# Design review: a minibinder against Zymobacter palmae DNA primase

The target is DNA primase from Zymobacter palmae, and the sequence used here may represent a single domain of it.

Target sequence: MGSIVGCALLAGCASTSPHVISHSIEVSPGINVVRTAQGNVVDSITMRRDATRVNDLALRDCLLSNVVPANREPATDIVQPEASVWQRPGEVDVNGQTVHYRLSLQRLKDQNYYLFDQLGQPHRDAQGQEMWTPVPAWDHQQPKALHSALVEKTNAIQSCLVNAEQQQRSATSGRDARMRSS

Starting minibinder, 92 residues: NEEKEKRIAILRAMRKGLYKFVPKDNPKYESFASRIQNLLDKLKDDDDDDDDDEIEEMFDLFLFDFMVKLRQIAPKDPRRVRRFLRDLERLL

Predicted starting complex, target first:
Amino acid sequence: MGSIVGCALLAGCASTSPHVISHSIEVSPGINVVRTAQGNVVDSITMRRDATRVNDLALRDCLLSNVVPANREPATDIVQPEASVWQRPGEVDVNGQTVHYRLSLQRLKDQNYYLFDQLGQPHRDAQGQEMWTPVPAWDHQQPKALHSALVEKTNAIQSCLVNAEQQQRSATSGRDARMRSS
Amino acid sequence: NEEKEKRIAILRAMRKGLYKFVPKDNPKYESFASRIQNLLDKLKDDDDDDDDDEIEEMFDLFLFDFMVKLRQIAPKDPRRVRRFLRDLERLL
């Protein structure tokens, strides 16, 4: 008897909301949900785009320009855990809420793969202490808005990489044209 | 057909790595196990030929998610995890 049974009943009522996964999230490839003590949360969002042939400096520049960590100096956070994998923390605003992420980018075969993980919503509690809130998979609007914001981020990085690739091709064509005309 | 068999081999290797490297009480274990089995079922079902592009995308995105996260989950065995991930990449 006692409070443990009452807590279980209350947890049962609470689990109707936190254990639900929004349909739009369930059917989205690349959205990974995990069950936690706080319910189902969005663990990561993954996307792919056509490969780009750019050197490491151009890739680094595109990440620096398009992935800006809040409250951090810009130059310190590009990490390569493998030669082909580039990582950088960043933030996006989603309906007025800041959402932190870590981007992992890998060029693999004919694709650029973008993974956004370590997702969370920093905020301050009533005592002013910084807190971390996961992204709930049961809320329809927040995960959808986050996904859209990360698609926009992916497209911005990808456009940067495509532009860098085009500049490299134009430079090569200019050299080839001068050699032939000589 | 050759790509299908390769993906099945990779998924089976991922299942072995999941069992070997990921603690059973880690929240990601259940999610990875379920996603591996779901993709194995879809790839073995020849009646779903119309969904080949969708299944390919699901596989590609999951594989990348798995590789990045496995490195984080298994800090005890970083060299063994790194070797395992390289072996997975070689199967691609």

The site lies mostly on the target's strands. T46, M47, Y113, Y114 and L115 offer packing surface among the polar side chains of N32, S44, S104 and Q106. The strands also carry acidic D43 and D117 and basic R48 and R102, while loops contribute P29, E82 and K109.

The starting binder meets this surface mainly through helix 3, with further contacts from helices 2 and 4 and its last residue. All structures and effects on binding described here come from computation, and none is measured. Each variant is built from and compared with the best design so far, called the reference.

## 1. P27I/E57Y

Together, P27I in a binder loop and E57Y in helix 3 are expected to enhance affinity. Proline only grazes target V34 and R35, whereas isoleucine rests against V34. Tyrosine keeps the glutamate's contact with target R48 and also reaches P29. Elsewhere, binder Q72 gains a hydrogen bond to target R102.

Both replacements plausibly bury more nonpolar surface, but their contributions cannot be separated. Both are carried forward in the new reference.

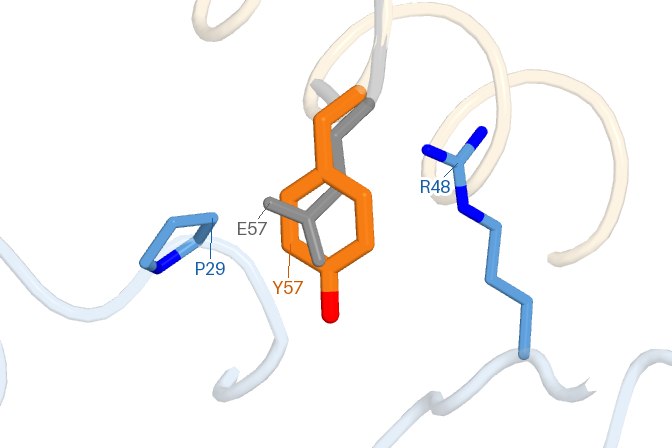
E57Y beside target P29 and R48, with the old side chain in gray, the new one in orange and target residues in blue. Throughout, dashed lines are the polar contacts of just the one model drawn; the text goes by what most predictions agree on, which may be fewer bonds.

## 2. M67K

Predicted affinity is lower with M67K in helix 3. Methionine sits at the fringe of the interface, brushing target Q106 and L108, and lysine retains only a light touch on Q106. New salt bridges form elsewhere, but binder V68 loses its packing against target S104, and binder E89 its hydrogen bond to target Q106.

The direct contacts explain little, though a charge here may unsettle neighboring side chains. M67 stays.

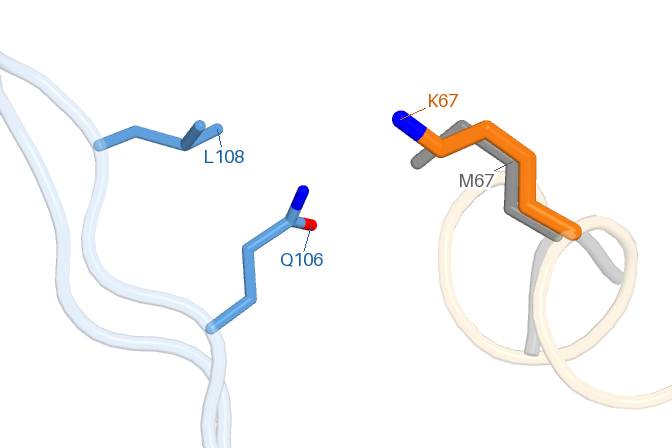
M67K shown with target Q106 and L108.

## 3. F64S

The helix 3 replacement F64S is predicted to diminish binding. Phenylalanine lies across target S104, Q106, Y113, Y114 and L115. Serine keeps the Y113 contact and makes a hydrogen bond to target Q111, and the binder shifts on the site. Binder D65 also loses its hydrogen bond to target S44.

A small polar group apparently cannot make up for the surface covered by the ring. The reference keeps F64.

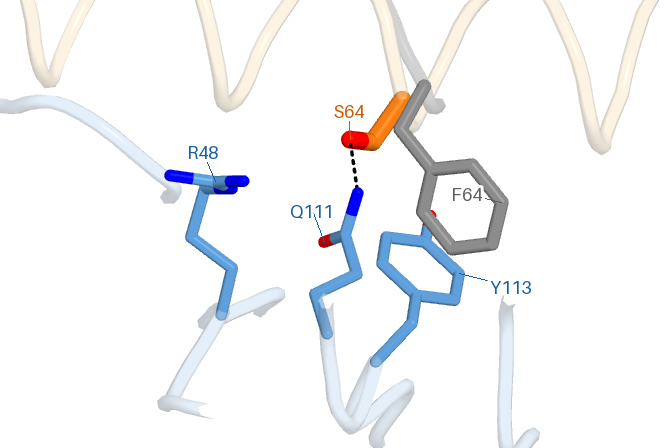
F64S with target R48, Q111 and Y113, the old binder superimposed on the new pose.

## 4. D65Q

D65Q, also in helix 3, is expected to reduce affinity sharply. Aspartate hydrogen-bonds to target S44 and leans against L115. The longer, neutral glutamine instead bonds to and rests on target T46. Binder K69 also loses its hydrogen bond to target S44, while gaining a salt bridge to target D117.

The likely cost is disruption of the polar arrangement around S44. D65 is retained.

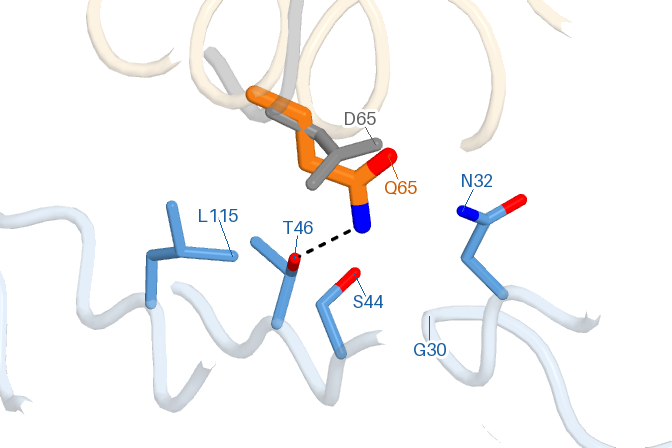
D65Q among target G30, N32, S44, T46 and L115.

## 5. Y57R/E89P

With Y57R in helix 3 and E89P in helix 4, predicted affinity is much lower. In the reference, Y57 lies against target P29 and R48, while E89 hydrogen-bonds to target Q106 and contacts L108. The variant cannot be placed reliably on the target, so its contacts are unknown.

Arginine could be repelled by target R48, and proline could distort helix 4. Either or both may be responsible, and neither is kept.

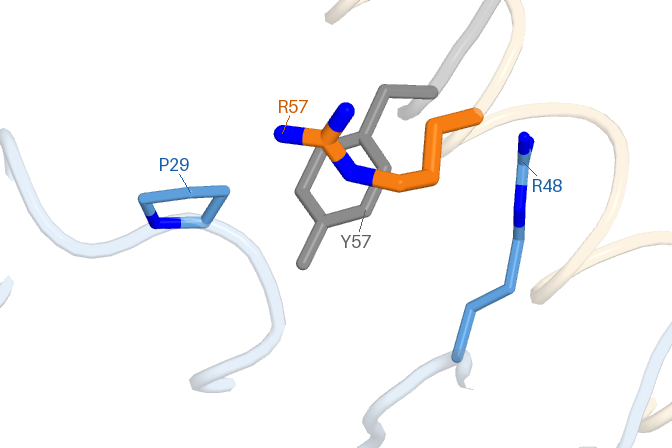
The Y57R replacement with target P29 and R48.

## 6. Y57K

On its own, Y57K is predicted to diminish binding greatly. Lysine still lies along target R48 but no longer covers P29. Farther along the helix, binder F64 and V68 lose their packing against target S104, and binder Q72 loses its bond to target R102.

A broad, neutral ring seems to suit this spot better than a flexible cation next to an arginine, a reading that also fits the variant containing Y57R. Tyrosine remains.

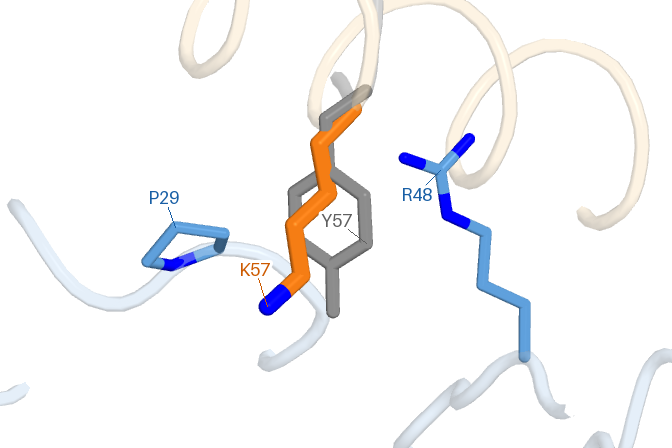
Y57K next to target P29 and R48.

## 7. D65L

D65L is expected to reduce affinity. Leucine settles against target N32 and T46, giving up the aspartate's hydrogen bond to S44 and its contact with L115. Binder F64 and V68 lose their packing against target S104, and binder K69 comes close to target R102, which is also positive.

Nonpolar bulk appears to be a poor exchange for the bond to S44. The reference is unchanged.

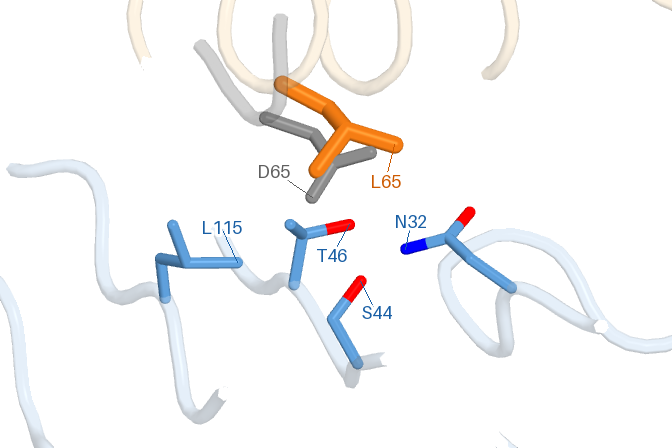
D65L with target N32, S44, T46 and L115.

## 8. D65R

Predicted affinity is lower when D65R reverses the charge at this position. Arginine preserves contact with target L115, but its hydrogen bond goes to N32 instead of S44. Binder K69 trades its salt bridge with target D43 for one with D117 and approaches target R102.

As with glutamine and leucine, the S44 bond disappears and K69's contacts change, suggesting that aspartate also helps position that lysine. D65 stays.

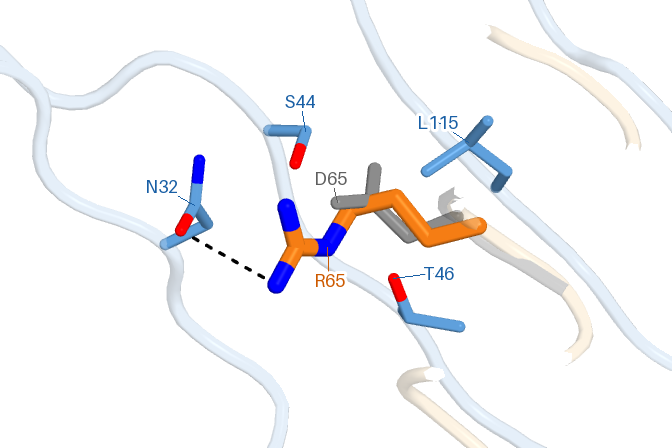
D65R in the setting of target N32, S44, T46 and L115.

## 9. R35H

R35H in binder helix 2 leaves predicted affinity about the same. Arginine lies against target N32 and hydrogen-bonds to it, whereas the shorter histidine hardly reaches it. The bond between binder E89 and target Q106 also disappears.

These polar contacts seem to contribute little, perhaps because water can replace them. The replacement is not adopted.

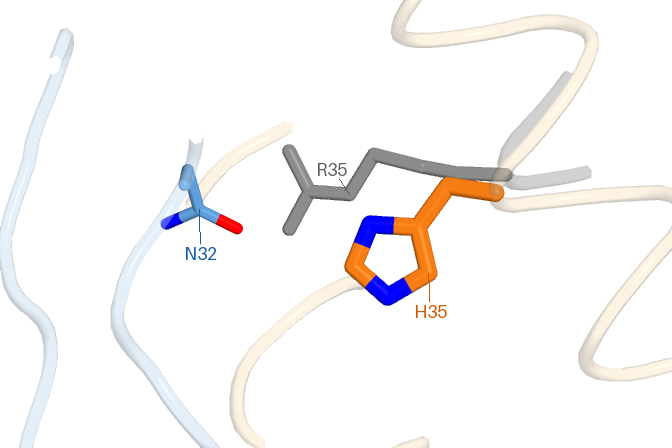
Binder replacement R35H beside target N32.

## 10. Q72H

Little change in affinity is expected from Q72H in helix 3. Histidine maintains the glutamine's hydrogen bond to target R102 and adds some packing against it.

One largely neutral hydrogen-bonding partner appears to serve about as well as another here. The reference keeps Q72.

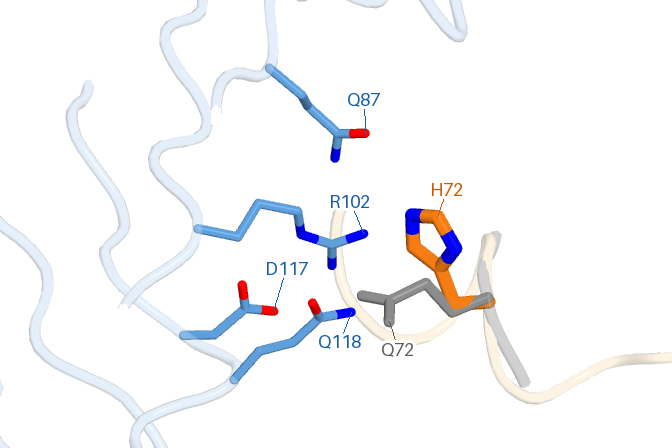
Q72H with target Q87, R102, D117 and Q118.

## 11. D60S

D60S in helix 3 is predicted to boost binding. Aspartate forms a salt bridge with target R48 and both bonds to and rests against Y113. Serine hydrogen-bonds to R48 and keeps the Y113 packing, while binder E56, a helical turn away, takes over the salt bridge.

Target R48 thus remains paired, and the gain may come from less crowding of negative charge or a smaller cost of shedding water. D60S joins P27I/E57Y in the reference.

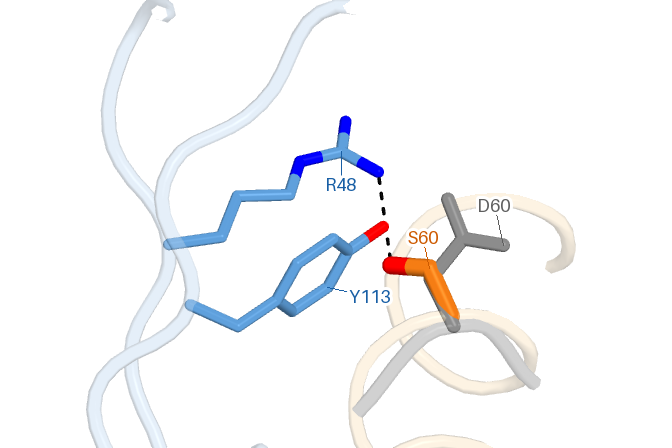
D60S alongside target R48 and Y113.

## 12. S31V/L92E

Combining S31V in helix 2 with L92E at the binder's C terminus is expected to reduce affinity substantially. In the reference, S31 makes only glancing contact with target V33 and V34. L92 nestles against target L108 and K109, with a backbone hydrogen bond to K109. No dependable binding arrangement emerges for the variant.

Glutamate may sacrifice nonpolar packing, and branched valine may fit poorly in the helix, but the cause is unresolved. Both replacements are dropped.

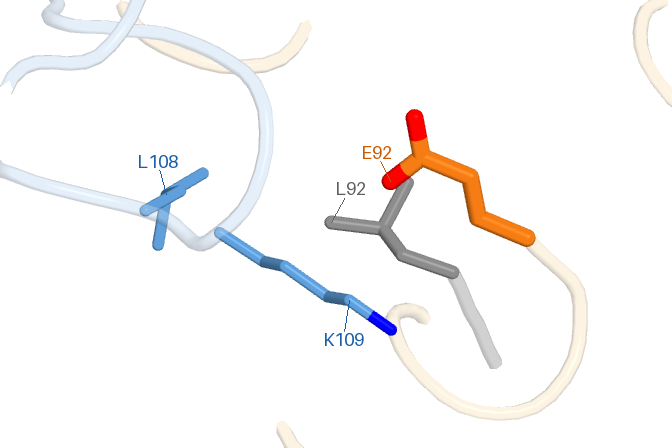
L92E with target L108 and K109.

## 13. F64Y

Predicted affinity is far lower with F64Y. The replacement adds only a hydroxyl to the ring that covers target S104, Q106, Y113, Y114 and L115, yet the binder's position becomes uncertain.

One inference is that the snug patch has no room or bonding partner for the hydroxyl. Taken with F64S, this points to a need for a nonpolar group of closely matched size. F64 is retained.

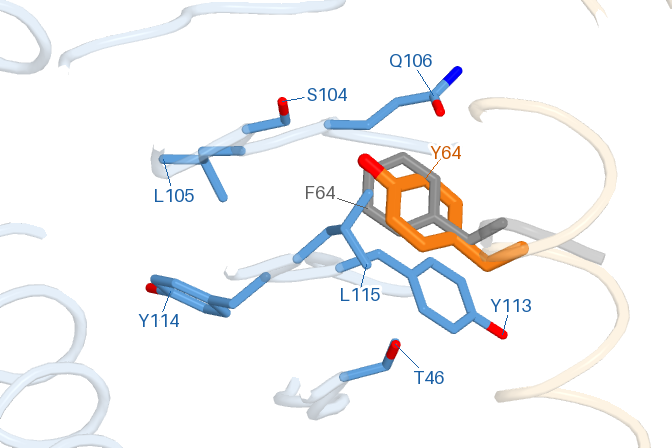
F64Y amid target T46, S104, L105, Q106, Y113, Y114 and L115.

## 14. Q72D

Q72D is expected to enhance affinity. The glutamine's hydrogen bond to target R102 becomes a salt bridge, although the new carboxylate also lies near acidic target D117.

Attraction to R102 seems to outweigh that repulsion. Since histidine makes little difference at this position, negative charge is the likely advantage. The reference now carries P27I/E57Y/D60S/Q72D.

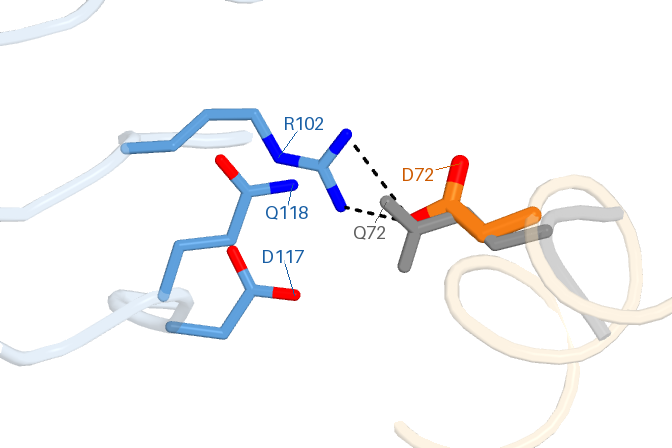
Q72D near target R102, D117 and Q118.

## 15. F64S

Made in the current reference, F64S is predicted to diminish binding severely. It removes the ring spanning target S104, Q106 and Y113 through L115, and this time the modelled complex is too uncertain to assign new contacts.

The direction agrees with variant 3, suggesting that D60S and Q72D do not relieve the dependence on this central packing. Phenylalanine stays.

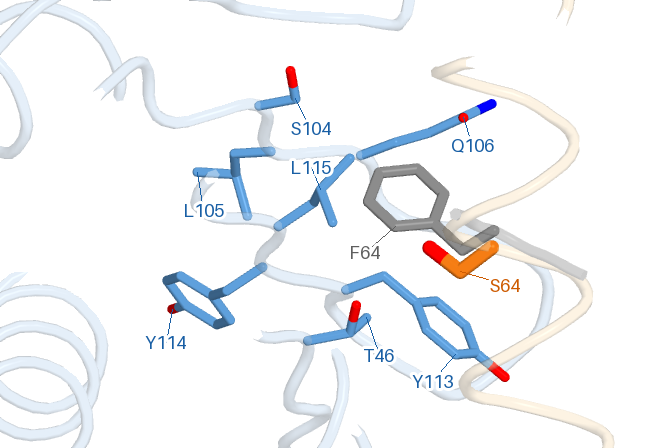
F64S with target T46, S104, L105, Q106, Y113, Y114 and L115, the variant superimposed on the earlier design's pose.

## 16. I27L/D65G

For the pair I27L/D65G, predicted affinity is lower. In the loop, leucine only skims target V34 and R35, where isoleucine sits firmly against V34. In helix 3, glycine removes the hydrogen bond to target S44 and most of the L115 contact, and binder K69 also loses its bond to S44.

Removing the aspartate ends a close approach to negatively charged target D43, but lost contacts or glycine's helix-weakening flexibility may outweigh that relief. Neither replacement can be singled out, and neither is kept.

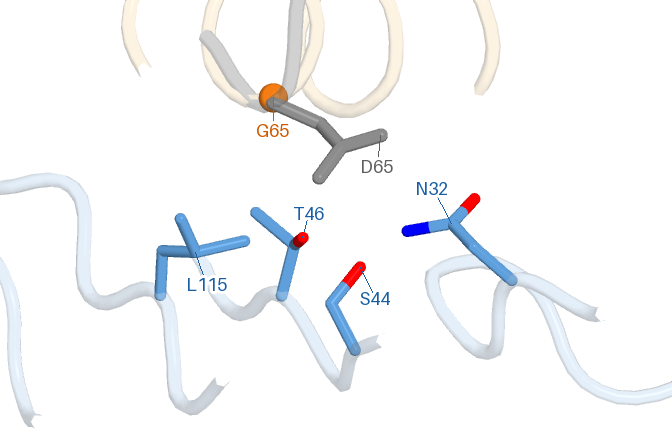
D65G shown with target N32, S44, T46 and L115.

## 17. M58I

M58I in helix 3 is expected to leave affinity essentially unchanged. Both side chains make only marginal contact with target P29, which may explain the tolerance. A salt bridge appears between binder R86 and target E82 without evident benefit. The reference retains M58.

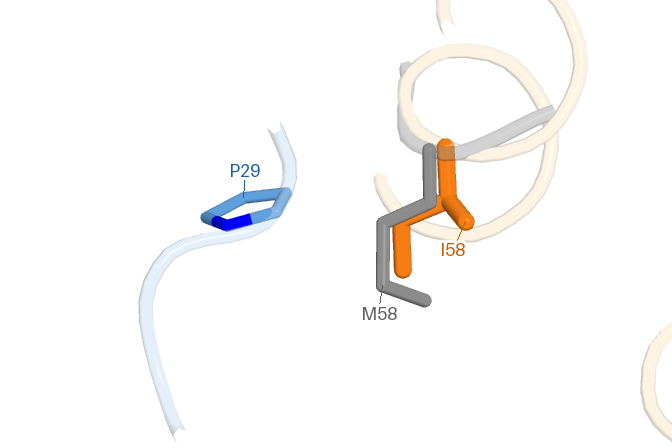
M58I beside target P29.

## 18. R35Y/L61M

R35Y in helix 2 and L61M in helix 3 are together predicted to diminish binding markedly. Tyrosine loses the arginine's hydrogen bond to target N32 and scarcely meets that residue. Methionine contacts the same target residues as leucine: T46, M47, R48 and Y113. Elsewhere, packing is lost between binder I27 and target V34, and between binder V68 and target S104.

R35H gives up the N32 bond with little effect, so that loss alone is an unlikely explanation. The contacts do not reveal which replacement is responsible, and both are discarded.

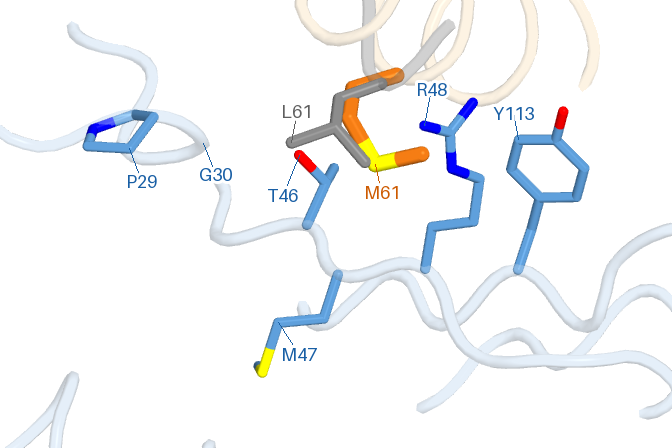
L61M among target P29, G30, T46, M47, R48 and Y113.

## The resulting design

The best design overall is variant 14, carrying P27I/E57Y/D60S/Q72D. Its predicted affinity is much higher than that of the starting binder, and its interface is modelled with confidence.

Final sequence: NEEKEKRIAILRAMRKGLYKFVPKDNIKYESFASRIQNLLDKLKDDDDDDDDDEIEYMFSLFLFDFMVKLRDIAPKDPRRVRRFLRDLERLL

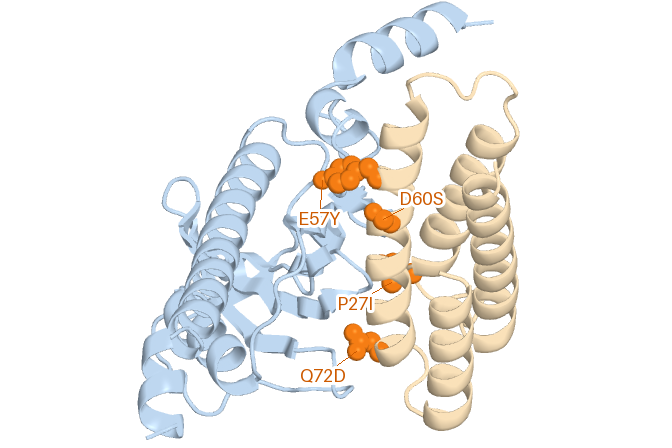
The whole final complex, with the target in pale blue, the binder in pale orange and side chains that differ from the start as orange spheres.

## What this target wants from a binder

The predictions favor a helix laid across the target's strands, with nonpolar binder residues L61, F64 and V68 at its center. Phenylalanine at 64 is preferred over both serine and tyrosine. The roles of L61 and V68 rest mainly on their contacts, since neither is varied alone. Toward the edge, tyrosine at 57 against target P29 and R48 is favored together with isoleucine at 27 against target V34.

Around this core, the predictions favor short polar side chains with specific partners. Binder D65 bonds to target S44, next to the pairing of binder K69 with target D43. Binder D72 pairs with target R102, and binder S60 shares target R48 with binder E56. There is some latitude at binder positions 35 and 58, which tolerate histidine and isoleucine respectively.

The predictions argue against lysine at binder position 57 or 67, shrinking or hydroxylating F64, and exchanging D65 for a side chain that abandons target S44. They also disfavor Y57R/E89P, S31V/L92E, I27L/D65G and R35Y/L61M as pairs, without establishing the cost of each replacement alone.